Side-chain replacements in a minibinder against a dioxygenase ferredoxin subunit

The binder covers a surface of strands and loops on the ferredoxin subunit of the bifunctional 3-phenylpropionate/cinnamic acid dioxygenase. There, a tryptophan, a proline, a leucine and a methionine lie among several acidic side chains. The binder is a helical protein of 94 residues that meets this surface with its second, third and fourth helices. All structures and binding effects described here come from computation, and none has been measured.

Target sequence: MTAESSSENTRWVRVCAVGDLDDDDAVRLDSRPPVSVFRSNGEYFCVDDTCTHETYSLADGWIENCVVECPLHMAKFCLRTGRPLNPPATTAVGTHPVRIEGGDIHVGLPDSYELKEGARSGTA

Starting binder sequence: QLAAIRAAANPASYGITEGEFRELVRNLRATVDFAGVTPEFIDFLEARSREAYEAQKEAARNSGVSSEEKEARLDRKFRRMLHMLRVLRALARQ

Replacements are always in the binder. Each mutant is built from and compared with the reference, the best design up to that point, which is at first the starting binder.

Thr31His + Arg48Leu + Lys70His is predicted to destabilize the complex. In the reference, binder Thr31 in helix 2 rests on target His53, Arg48 in helix 3 forms a salt bridge with target Glu69, and Lys70 in helix 4 hydrogen-bonds to the backbone of target Asp23. The mutant has no reliable pose, so its contacts are unknown. Removing positive charge opposite an acidic surface is a plausible cause.

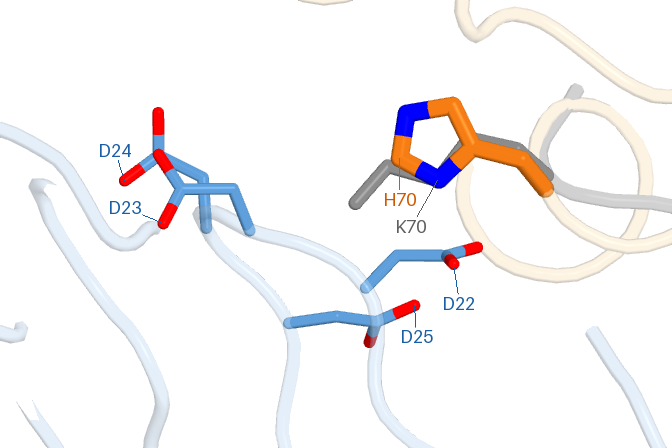
Lys70His near target Asp22, Asp23, Asp24 and Asp25, with the mutant laid onto the reference pose and, as in all close-ups, the old side chain gray, the new one orange and target residues blue. These views use one predicted model apiece and draw its polar contacts as dashes; a bond that most other predictions lack is treated as absent in the text.

With Arg73Tyr + Met81Tyr, both in helix 4, the prediction is a less stable complex. Binder Arg73 pairs with target Asp22 and Asp25, while Met81 lies against target Trp62 and Pro71. The mutant cannot be placed with confidence. Tyrosine cannot form those salt bridges, and its rigid ring may fit poorly in the space occupied by a flexible methionine.

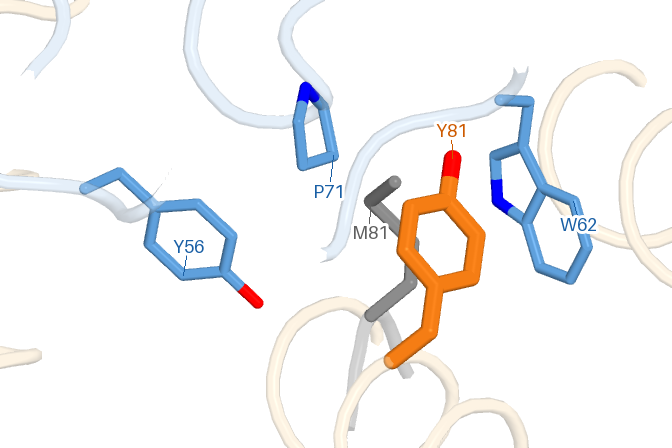
Met81Tyr beside target Tyr56, Trp62 and Pro71.

Thr31Asn + Arg48His is predicted to stabilize the complex and becomes the reference. Binder residue 31 moves its contact from target His53 to Thr55. His48 exchanges the salt bridge with target Glu69 for a hydrogen bond and still touches target Met74. It also removes a positive charge from beside target Lys76, which may relieve repulsion, although the gain cannot be assigned to either replacement alone.

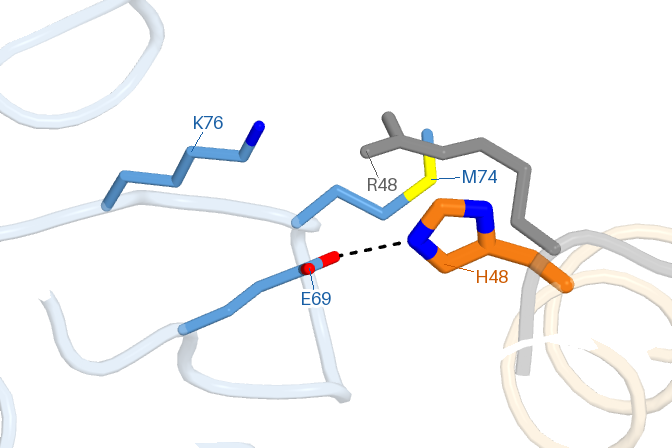
Arg48His with target Glu69, Met74 and Lys76.

His48Thr + Ala52Asp, both in helix 3, is predicted to destabilize the complex strongly, and no dependable pose emerges. Threonine is probably too short to reach target Glu69 and Met74 as histidine does. Binder Ala52 sits on target Trp62, so aspartate would put a negative charge against that ring in an already acidic neighborhood.

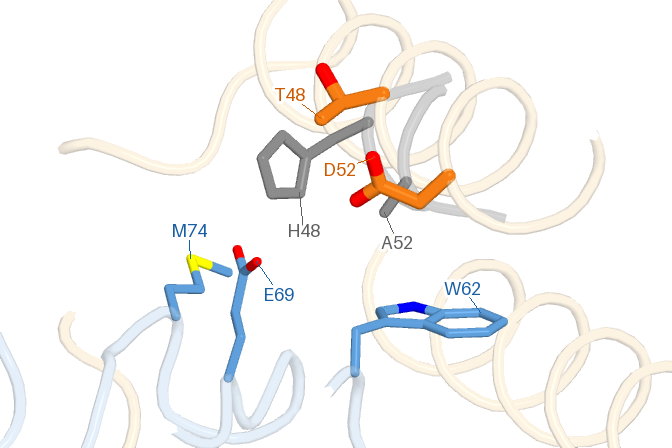
His48Thr + Ala52Asp near target Trp62, Glu69 and Met74.

For Phe44Met + Phe78Trp + Arg80Gln, a large destabilization is predicted. In the reference, Phe44 in helix 3 covers target Met74, while in helix 4 Phe78 meets target Trp62 and Arg80 forms a salt bridge with target Asp60. The mutant reshapes both nonpolar contacts and removes the charge. Its pose is uncertain, which leaves open which change matters most.

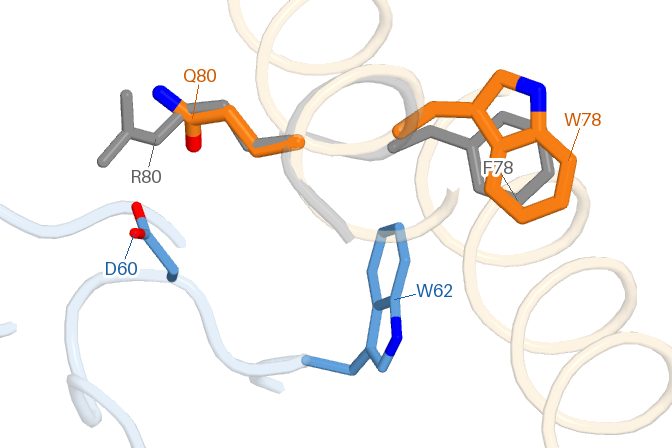
Arg80Gln and Phe78Trp with target Asp60 and Trp62, the mutant overlaid on the reference pose.

Asn31Ser + Phe44Trp + Lys77Gln is predicted to leave the complex much less stable, without a well-defined pose. Lys77 in binder helix 4 lies along target Asp60 and Trp62 and hydrogen-bonds to the backbone of target Gly61. Glutamine is shorter and uncharged, and may not do both jobs. Serine also offers less surface to target Thr55, and tryptophan may crowd target Met74.

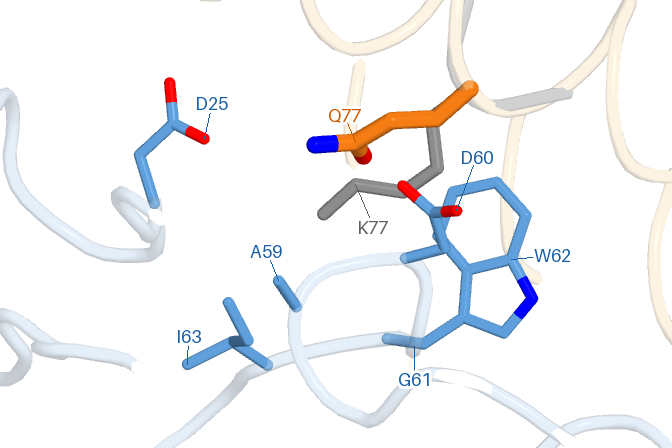
Lys77Gln, superposed on the reference pose, near target Asp25, Asp60, Gly61 and Trp62.

The mutant Gln56Ile + Arg73His + Phe78Leu is predicted to destabilize the complex severely and gives no trustworthy pose. Gln56 in binder helix 3 hydrogen-bonds to the backbone of target Ile63, which an isoleucine side chain cannot do. Histidine would likely give up the salt bridges of Arg73 to target Asp22 and Asp25, and leucine removes an aromatic partner of target Trp62.

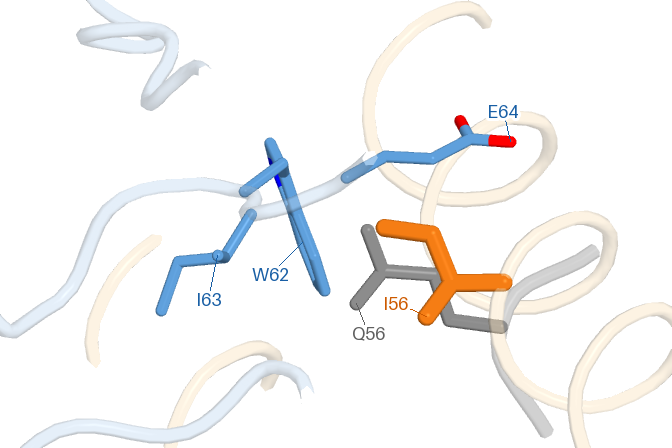
Gln56Ile beside target Trp62, Ile63 and Glu64, with the mutant placed on the reference pose.

Leu28Phe + Val32Asn + His48Met brings a large predicted loss of stability, and the binding geometry is unresolved. Binder Leu28 in helix 2 and Val32 in the following loop only graze target Leu72, so their contacts explain little. Methionine at position 48 cannot reproduce the hydrogen bond to target Glu69 and would set a nonpolar group beside that carboxylate.

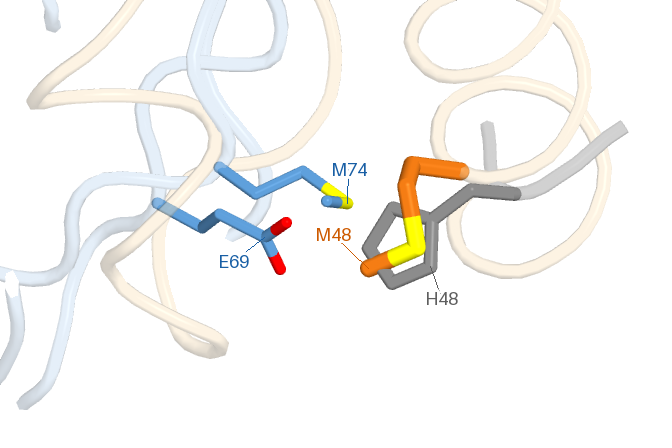
His48Met with target Glu69 and Met74, the mutant laid onto the reference pose.

Leu45Phe + Ser49Leu, on successive turns of helix 3, is predicted to destabilize the complex greatly. Binder Leu45 makes only slight contact with target Pro71, Leu72 and Met74, as does Ser49 with target Trp62 and Pro71. Larger nonpolar side chains might overfill these gaps or cover polar atoms without pairing them, but there is no reliable pose to confirm this.

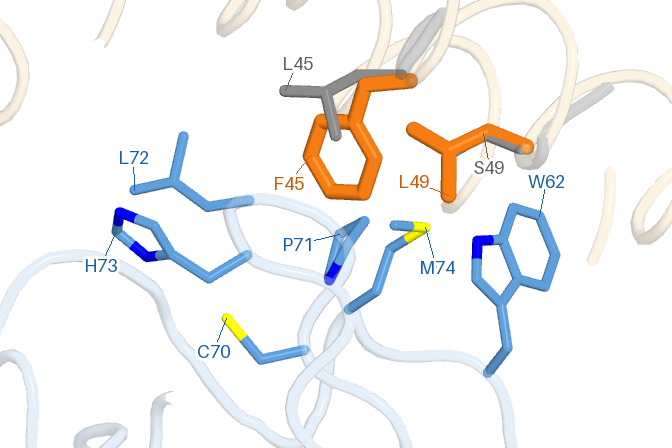
Leu45Phe + Ser49Leu, overlaid on the reference pose, facing target Trp62, Pro71, Leu72 and Met74.

Ser49Asn is predicted to stabilize the complex strongly and is carried forward. Where serine hardly reaches the target, asparagine hydrogen-bonds to target Trp62 and to the backbone of target Pro71, and also packs against that proline. Binder Met81 loses its own contact with Pro71. Because this is a single replacement, the gain belongs to position 49, where the amide appears to have the length and polarity to link the two target residues.

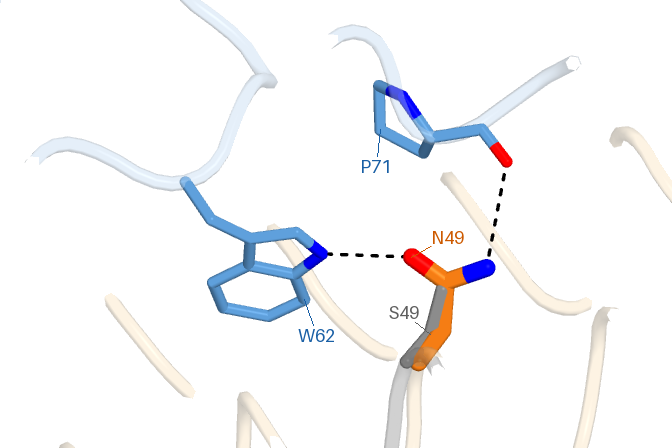
Ser49Asn with target Trp62 and Pro71.

Asn27Glu + Asn49Ala is predicted to destabilize the complex sharply, leaving the binder's position uncertain. An alanine side chain can make none of the hydrogen bonds of binder Asn49. Glutamate replaces Asn27 in helix 2, a hydrogen-bond partner of target Thr55, and adds negative charge near an acidic surface. The result agrees with the value of Asn49 without isolating it.

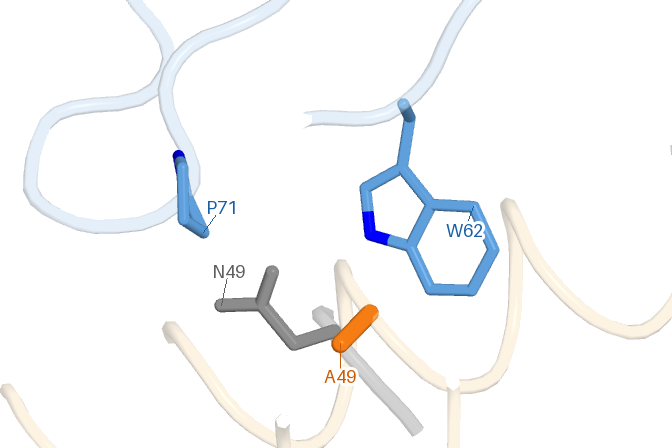
Asn49Ala beside target Trp62 and Pro71.

For Glu69Arg + Arg73Met, both in helix 4, the model predicts a more stable complex, and this mutant becomes the reference. Binder Glu69 has no persistent target contact, whereas Arg69 forms a salt bridge with target Asp22. Met73 gives up the salt bridge to target Asp25 but lies against target Asp24 and Asp25. Binder Lys70 switches from the backbone of target Asp23 to a salt bridge with Asp24, and binder Glu23 pairs with target Arg28. The acidic stretch seems to benefit from losing an opposing glutamate and meeting arginine one turn earlier in the helix.

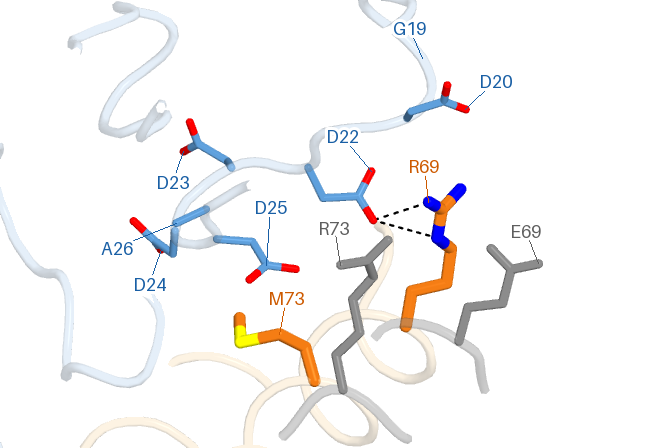
Glu69Arg + Arg73Met along target Gly19, Asp22, Asp24 and Asp25.

Leu45Ile + Ala52Lys + Met81Ile is predicted to stabilize the complex and is kept as the reference. Binder Ile45 touches target Leu72 as leucine did. Lys52 retains the contact with target Trp62 and adds a salt bridge to target Glu69, despite approaching the like charge of target Lys76. Ile81 packs against target Trp62 and Pro71, where Met81 had only marginal contacts, and binder Lys77 now also rests on target Gly61. Both the new charge pair and the closer packing may contribute.

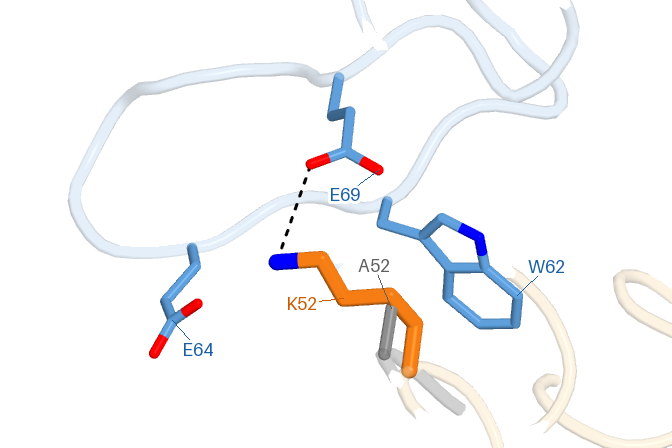
Ala52Lys with target Trp62, Glu64 and Glu69.

His48Asn + Tyr53Leu + Phe78Tyr is predicted to leave stability about the same, so the reference stands. Binder Asn48 keeps the contact with target Met74 but not the hydrogen bond to target Glu69. Leu53 in helix 3 and Tyr78 both still meet target Trp62. Binder Arg69 loses a hydrogen bond to the backbone of target Gly19, while binder Ile45 and Leu74 gain contacts with target Met74 and Trp62, respectively. The hydrogen bond from position 48 thus seems dispensable in this setting.

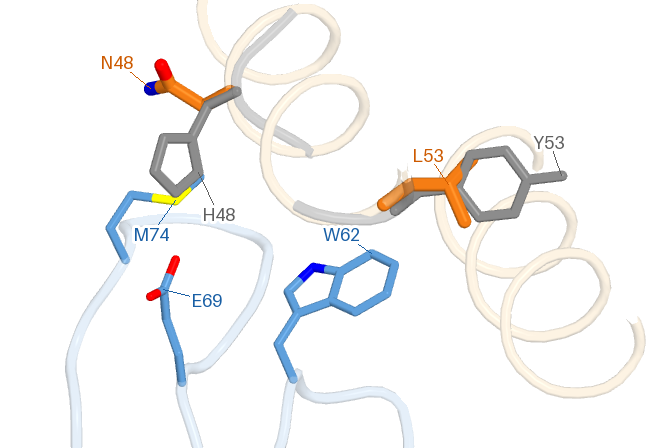
His48Asn and Tyr53Leu near target Trp62, Glu69 and Met74.

With Tyr53Asn + Lys70Gln, predicted stability is essentially unchanged, and the mutant is not adopted. Binder Asn53 still touches target Trp62, and Gln70 replaces the salt bridge to target Asp24 with a hydrogen bond. Binder Leu74 gains contact with Trp62 as Ile45 loses target Leu72. Position 53 apparently needs no aromatic ring, and a neutral donor can serve at position 70.

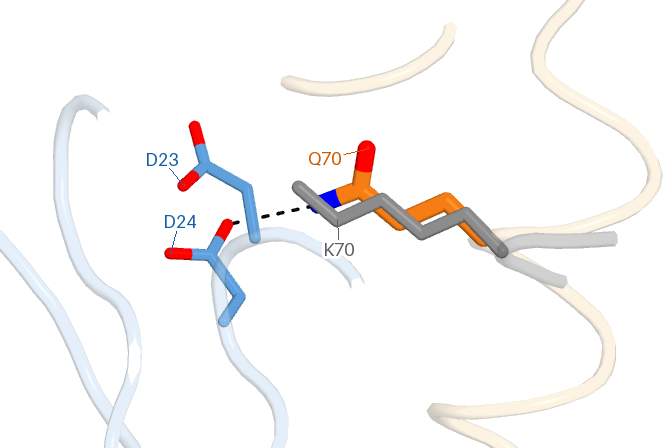
Lys70Gln beside target Asp23 and Asp24.

Val32Lys + Phe41Tyr has no clear predicted effect on stability and is set aside. Binder Val32 packs against target Glu54, whereas Lys32 hydrogen-bonds to it through the backbone and forms no salt bridge. Tyr41 in helix 3 meets target His73 as phenylalanine did. New contacts from binder Asn27 and Asn31 may be offset by binder Asp33 nearing the like charge of target Glu54 and by Ile45 leaving target Leu72.

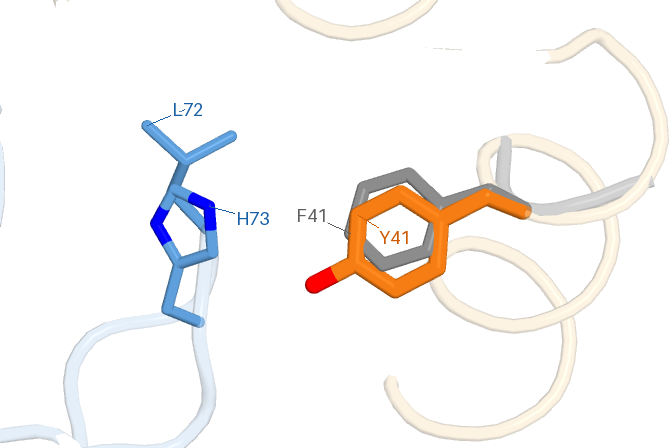
Phe41Tyr with target Leu72 and His73.

Leu24Met, in helix 2, is predicted to destabilize the complex. Binder Leu24 packs against target Tyr56, while methionine holds no steady contact with the target. With no other replacement present, the loss traces to this position. The branched leucine probably presents a firmer surface to the ring than the more flexible methionine.

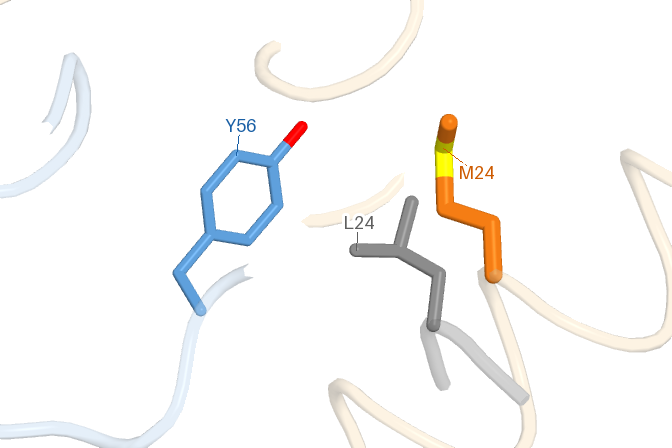
Leu24Met beside target Tyr56.

For Glu23Phe + His48Ile + Lys77His, the predicted result is a far less stable complex. Phe23 in binder helix 2 touches target Arg28 but cannot keep the salt bridge, and Ile48 retains target Met74 without bonding to target Glu69. His77 hydrogen-bonds to target Asp25 and the Gly61 backbone, but loses the lysine's bond to the Asp24 backbone and its packing along Asp60, Gly61 and Trp62. Binder Phe44 and Gln56 also let go of target Met74 and Ile63, so the damage appears to be spread across the interface.

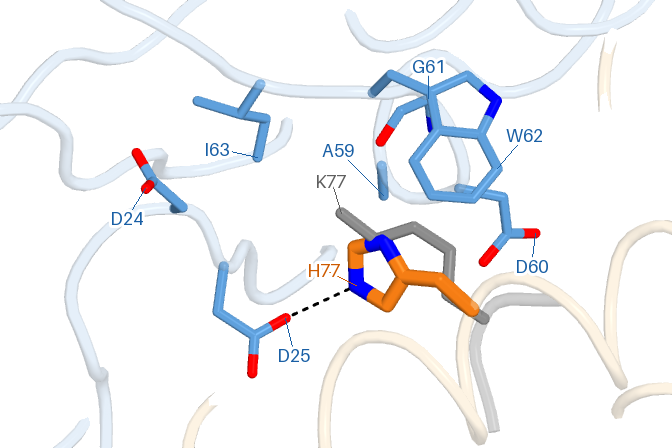
Lys77His among target Asp24, Asp25, Asp60, Gly61 and Trp62.

Asn31Ser + Met73Arg + Lys77Tyr is predicted to destabilize the complex markedly, and the binder shifts on the target. Binder Ser31 loses the hydrogen bond to target Thr55. Tyr77 packs against target Gly61, Trp62 and Pro71, while Arg73 takes over the lysine's hydrogen bonds to the target backbone at Asp24 and Gly61 and pairs with Asp25. Despite other new contacts, including a salt bridge from binder Arg76 to target Asp60, the shift separates binder Glu23, Leu24 and Ile45 from target Arg28, Tyr56 and Leu72. Local gains seem not to repay these losses.

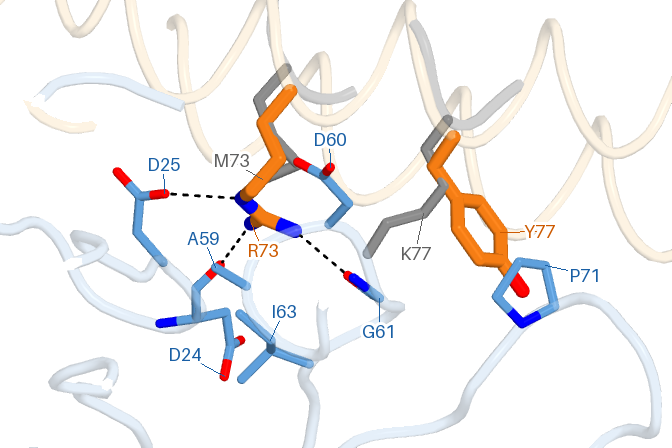
Lys77Tyr and Met73Arg near target Asp24, Asp25, Asp60, Gly61 and Pro71, with the reference binder laid onto the new pose.

The best design overall carries Thr31Asn + Leu45Ile + Arg48His + Ser49Asn + Ala52Lys + Glu69Arg + Arg73Met + Met81Ile. It is predicted to form a far more stable complex than the starting binder, with a confidently modelled interface.

Final binder sequence: QLAAIRAAANPASYGITEGEFRELVRNLRANVDFAGVTPEFIDFIEAHNREKYEAQKEAARNSGVSSERKEAMLDRKFRRILHMLRVLRALARQ

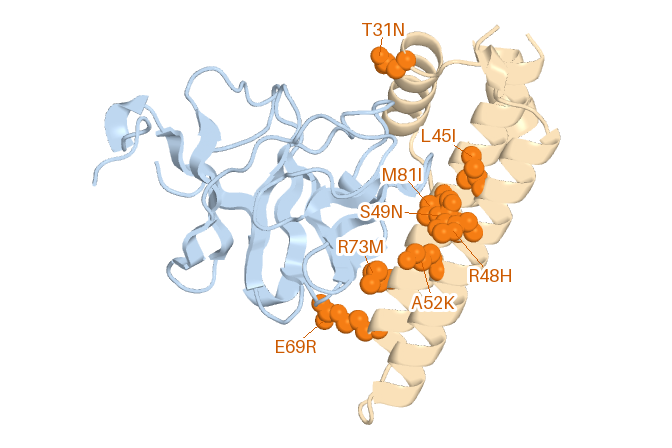
The whole final complex, with the target pale blue, the binder pale orange and the side chains that differ from the start as orange spheres.

The predictions favor a binder that surrounds target Trp62 and Pro71 with close packing and well-placed hydrogen bonds. The clearest preferences in the binder are asparagine at 49, which bonds to both residues, and leucine at 24, against target Tyr56. Binder Phe78 and Ile81 pack on target Trp62, with Phe44, Ile45 and Met84 covering target Met74 and Leu72. Polar side chains suit positions 31, 48 and 56, opposite target Thr55, Glu69 and the Ile63 backbone. Around this center, the predictions favor complementary charges: binder Lys52, Arg69 and Arg80 facing target Glu69, Asp22 and Asp60, binder Glu23 facing target Arg28, and a lysine at 77 reaching the target backbone. Most of these preferences are inferred from combined replacements.

Binder positions 32, 41, 53 and 70 appear to tolerate some variation, and methionine can serve at 73 when arginine occupies 69. The predictions argue against methionine at 24 and, less directly, against acidic residues at 27 or 52, aliphatic residues at 48 or 49, larger rings at 44, 45 or 81, and the loss of Lys77, which is replaced only in mutants computed to be much less stable.